The surface covered by this antibody Fv lay near the C-terminal end of the target sequence, across helical stretches and the loop between them. The target was a Demequina transcriptional regulator, the AbiEi antitoxin of a type IV toxin-antitoxin system. Nothing was assayed, and every structure and effect on binding was a model's prediction.

Target sequence: MILVHPDTTGPLAYVRLVRDGTVAAVTREAARPTDVPDSPGLRALGAAPRVPAHTVLTGTAALWVHGWRDAPPSTWHAVGARGLYRPPGCLVELHSGATARSGARIGPVRIAPPPRACLDALRWEDPGHALASVLSGLVTGRIAPAELAHAFGEESPAGTGYSRLRSLLAAVTDASRR

Starting design: VH: QVQLQESGPGLVKPSETLSLTCTVSGFSVSNADLHWVRQAPGKGLEWLGVILLFGYTRYNTPFTSRLTISVDTSKNQFSLKLSSVTAADTAVYYCARVDDDYFDHWGQGTLVTVSS VL: EIVLTQSPDFQSVTPKEKVTITCRASQSISNHLHWYQQKPDQSPKLLIKHASTLVSGIPSRFSGSGSGTDFTLTINSLEAEDAATYYCQQFVKPPATFGQGTKLEIK

Binder residues are marked VH or VL and numbered sequentially along each chain, without an antibody numbering scheme. Each round made one change to the running best, initially the starting design.

For VH F54T, in CDR-H2, the model expected binding to fall. The change replaced an aromatic ring with a small, polar side chain and may have removed useful nonpolar surface. Neither the start nor the variant could be placed reliably on the target, so no specific contact could be blamed.

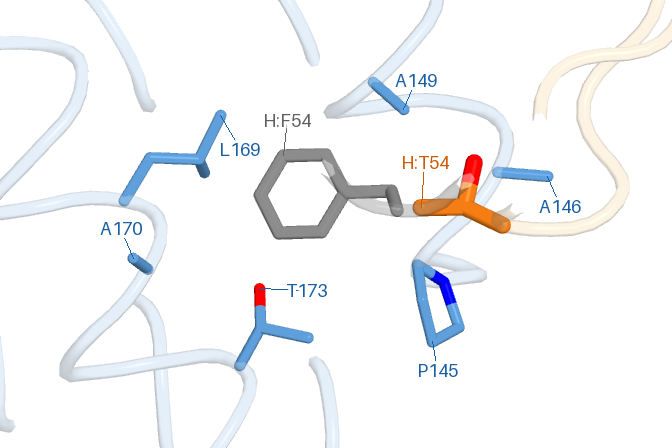
VH F54T near target A149, L169 and T173, with the old side chain gray, the new one orange and target residues blue. Here and below, any dashes link polar atoms that lie close in one sampled model; only those that persist from model to model count as bonds in the text.

The predicted effect of VH Y56L on binding, judged against the running best, was a reduction. Leucine kept this CDR-H2 position hydrophobic but gave up tyrosine's flat ring and hydroxyl. Either might have mattered, although both complexes were too uncertain to tell.

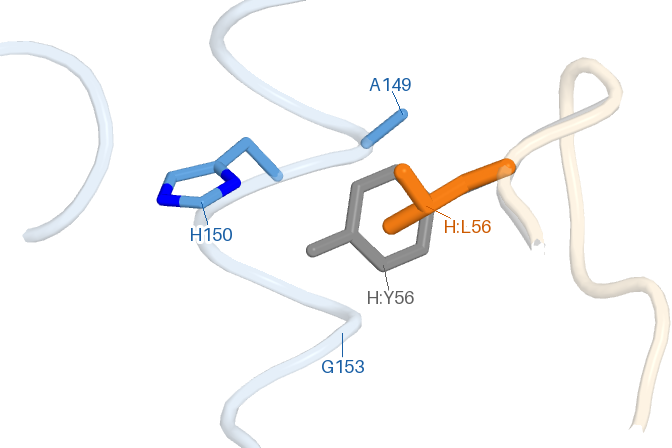
VH Y56L beside target A149, H150 and G153.

In simulations of the complex, the VH F54W variant was predicted to bind less favorably than the running best. Again there was no dependable pose to inspect. Since tryptophan is a larger aromatic residue, the result suggested that having a ring was not sufficient here.

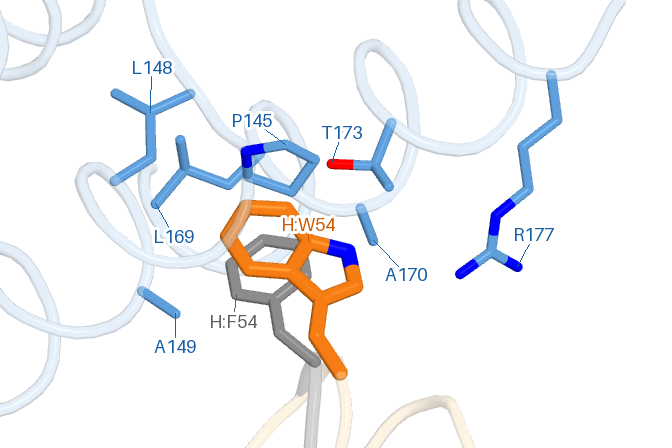
VH F54W with target P145, L148, A149, L169 and T173.

The computed outcome of VL V92L for engagement of the target was a loss. Leucine lengthened this CDR-L3 side chain and moved its branch point away from the backbone. With the binder's placement unresolved, contacts offered no explanation.

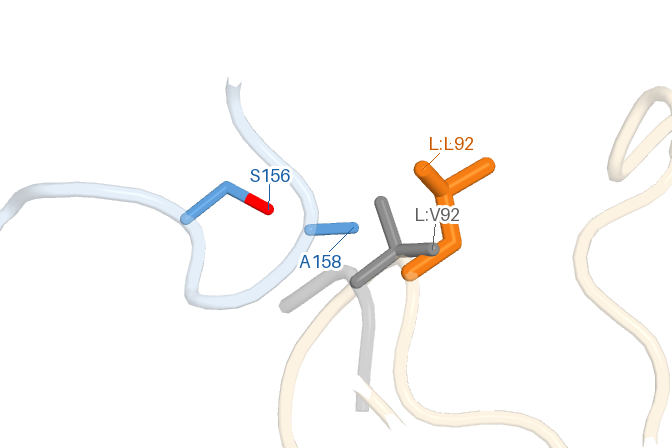
VL V92L next to target S156 and A158.

The VH R58K change, in CDR-H2, was predicted to help binding and was carried forward. Where the arginine design had lacked a reliable pose, the lysine lay against target G153 and hydrogen-bonded to its backbone. Both side chains are positive, so the gain plausibly came from a compact amine fitting there better than a broad guanidinium group.

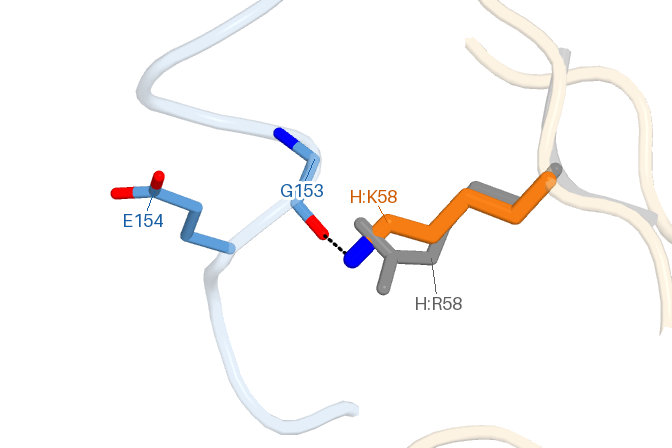
VH R58K alongside target G153 and E154.

For VH F54G, the model expected binding to fall sharply. In the running best, the phenylalanine rested on target A149 and T173, both in helices, whereas the glycine variant could not be positioned with confidence. Removing the ring probably emptied the space between those residues and may also have loosened CDR-H2.

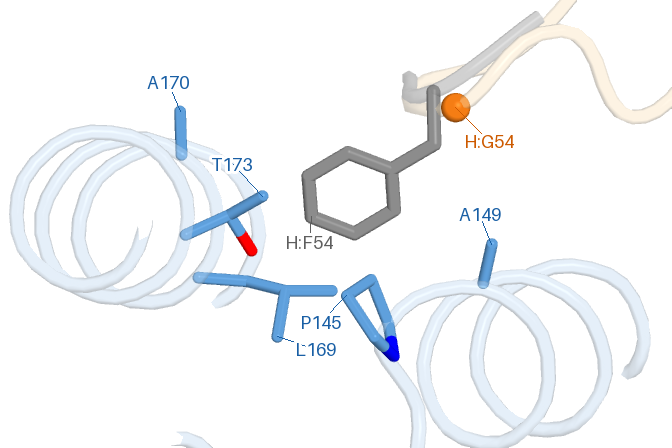
VH F54G among target A149, L169, A170 and T173.

The modelled effect of VH L52G on binding was a large reduction. This CDR-H2 leucine had only grazed target G153 and Y162, yet without it the pose became uncertain. Such light contact hardly explained the loss, and the leucine may have served mainly to hold its loop in shape.

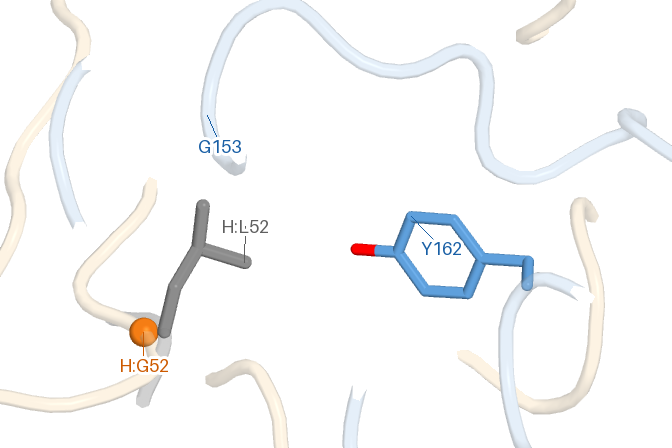
VH L52G with target G153 and Y162.

In simulations, the VH Y56K variant was expected to bind far less favorably than the running best. The tyrosine had lain against target H150 and G153 and hydrogen-bonded to the histidine, while the variant gave no trustworthy complex. A flexible, charged chain seemed a poor substitute for a ring on the flat patch that a glycine leaves on a helix.

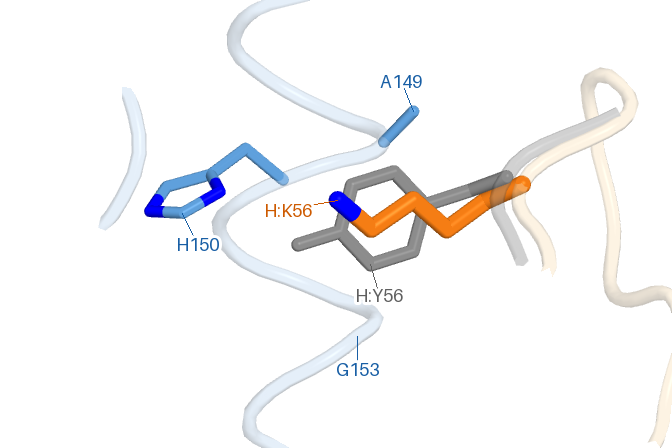
VH Y56K near target A149, H150 and G153.

The predicted outcome of VL P94E was an improvement, and the change joined VH R58K in the running best. Neither proline nor glutamate kept steady contact with the target from this CDR-L3 position, so contacts did not account for the gain. A freer backbone or the added negative charge may have acted indirectly.

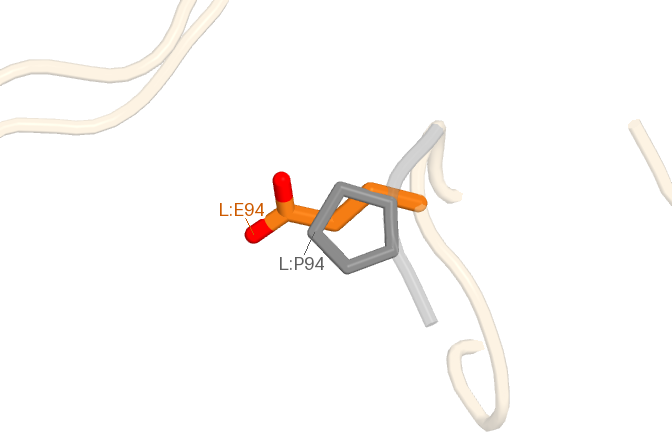
VL P94E, with no target residue close enough to be drawn.

The VH D33E change, in CDR-H1, hurt predicted binding badly. The aspartate had pressed against target Y162, hydrogen-bonded to it and formed a salt bridge with target R166. Glutamate kept the charge but left the binder without a dependable placement, suggesting that one extra methylene pushed the carboxylate out of register with those partners.

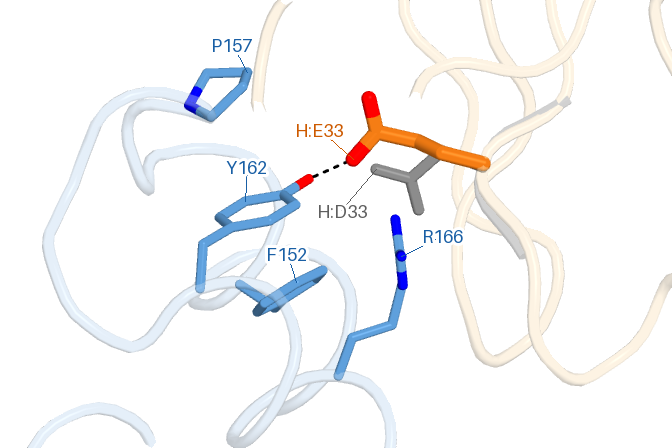
VH D33E with target F152, P157, Y162 and R166.

For VH Y56S, the model expected a steep fall in binding. The tyrosine in the running best covered target A149, H150 and G153 and retained its hydrogen bond to the histidine. The serine variant had no reliable pose. It preserved a hydroxyl, but presumably on too short a side chain to reach the same partner or cover the helix.

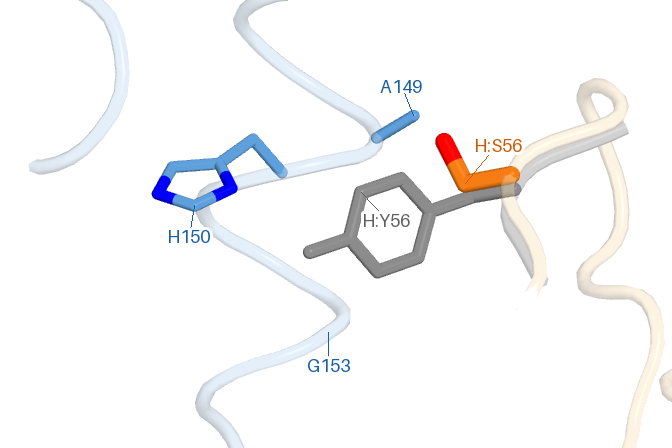
VH Y56S, laid onto the earlier design's pose, beside target A149, H150 and G153.

The computed effect of VL V92I, judged against the running best, was a reduction in binding. Like valine, isoleucine touched target A158 and made a backbone hydrogen bond to target S156. Elsewhere, a hydrogen bond from VH D100 to target S163 disappeared, though that need not have caused the loss. Together with the leucine result, this hinted at little room for a larger side chain beside the target loop.

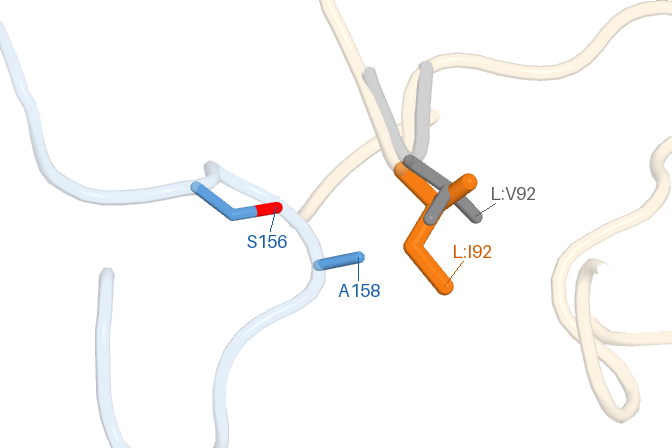
VL V92I near target S156 and A158.

In simulations of the complex, the VH Y56N variant was predicted to bind much less favorably than the running best. Tyrosine's contacts with target A149, H150 and G153 gave way to an uncertain pose, even though asparagine can also form hydrogen bonds. With leucine, lysine and serine also faring worse, the position appeared to need the ring, perhaps together with its hydroxyl.

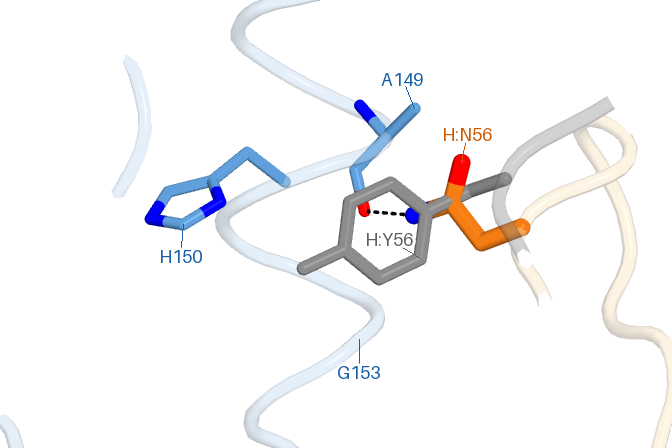
VH Y56N with target A149, H150 and G153.

The modelled outcome of VH F54Y for engagement of the target was a large loss. Phenylalanine had nestled against target L148, A149 and T173, and the tyrosine variant could not be placed reliably. Its hydroxyl may have been crowded, or buried without a partner, in this mostly nonpolar site.

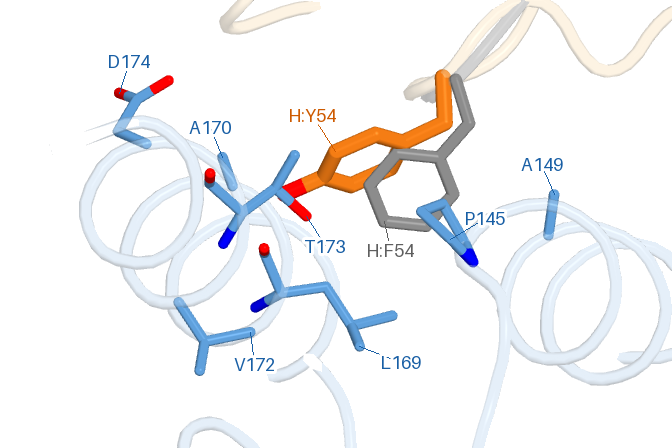
VH F54Y, overlaid on the earlier design's pose, near target A149, L169, V172 and T173.

The VH V98S change, in CDR-H3, was predicted to help binding and was kept. Valine and serine alike only brushed target R166, but contacts shifted elsewhere. VH D99 gained a salt bridge and a backbone hydrogen bond to that arginine, and VH F54 reached target L169, while VH D100 lost its hydrogen bond to target S163. A polar side chain may have let the loop settle with VH D99 facing the arginine.

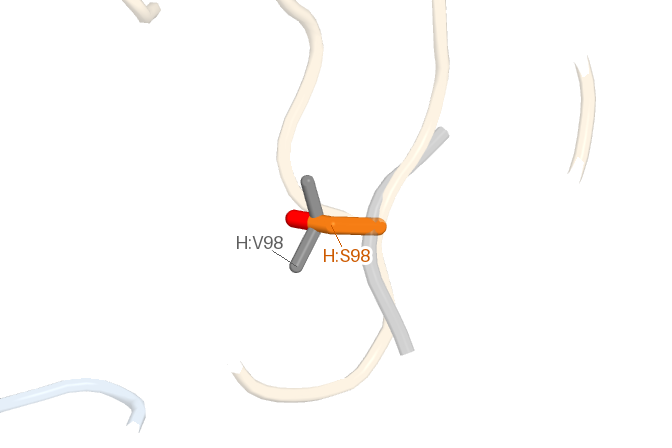
VH V98S, with no target residue near enough to appear.

For VH L53F, in CDR-H2, the model expected binding to fall. Leucine had fitted against target F152, R166, L169 and A170. Phenylalanine kept target F152 and L169 but traded the others for target L148 and A149. Neighboring VH F54 moved from target A149, L169 and T173 to target P145 and A146. The new ring apparently crowded its neighbor out, and a hydrogen bond gained between VH D99 and target S163 did not compensate.

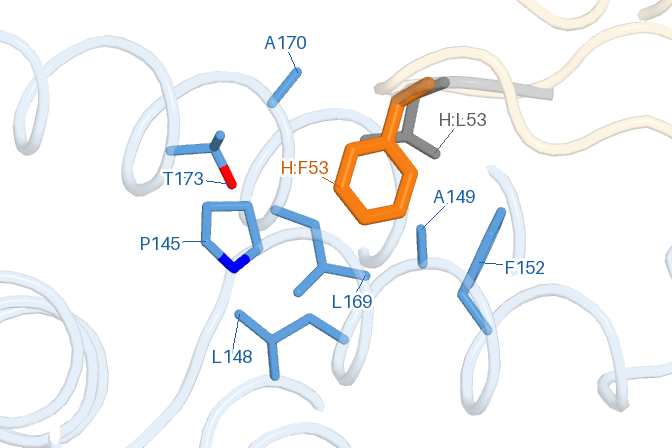
VH L53F among target L148, A149, F152, L169 and A170.

The predicted effect of VH S98T on binding was roughly neutral, and serine stayed. Threonine, like serine, made only glancing contact with target R166. Because threonine is shaped much like valine, the earlier gain at this position seemed to owe more to polarity than to smaller size.

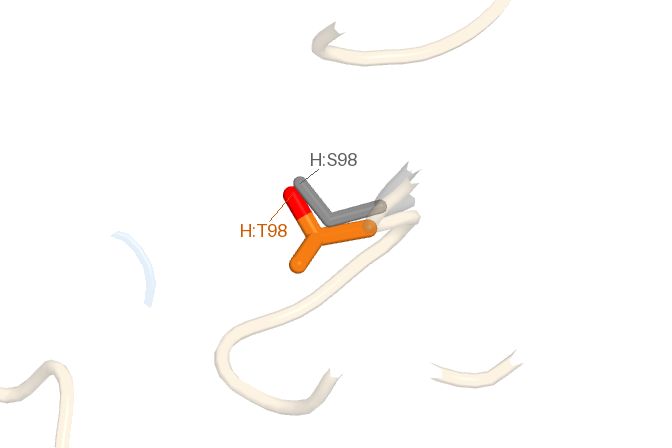
VH S98T, with no target residue within drawing distance.

The best design overall carried VH R58K + VH V98S + VL P94E. It was predicted to bind far better than the start, and its interface was modelled with confidence.

Final design: VH: QVQLQESGPGLVKPSETLSLTCTVSGFSVSNADLHWVRQAPGKGLEWLGVILLFGYTKYNTPFTSRLTISVDTSKNQFSLKLSSVTAADTAVYYCARSDDDYFDHWGQGTLVTVSS VL: EIVLTQSPDFQSVTPKEKVTITCRASQSISNHLHWYQQKPDQSPKLLIKHASTLVSGIPSRFSGSGSGTDFTLTINSLEAEDAATYYCQQFVKEPATFGQGTKLEIK

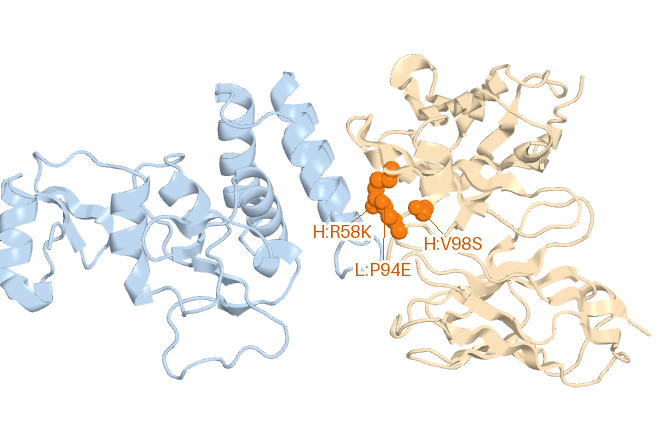
The whole final complex, with the target pale blue, the binder pale orange and side chains that differ from the start as orange spheres.

Against the target's helices, the predictions favored a closely fitted, largely hydrophobic CDR-H2. Leucines at VH 52 and VH 53 met target F152, phenylalanine at VH 54 spanned target A149, L169 and T173, and tyrosine at VH 56 covered the patch around target H150. Lysine was preferred to arginine at VH 58, where it reached the backbone of target G153.

Around target R166 they favored short acidic side chains at VH 33 and VH 99, supported by the backbone of VH N31, with VH D33 also holding target Y162. The target loop from S156 to A158 was met by VH D101, VL H32, VL F91 and VL V92. Of these, only VL V92 was varied, and compact valine fared best. A small hydroxyl-bearing residue at VH 98 and glutamate at VL 94 were favored despite little or no direct contact.

The predictions argued against glycine at VH 52, a longer acid at VH 33, extra bulk at VH 53 or VL 92, and every replacement tried for VH F54 and VH Y56.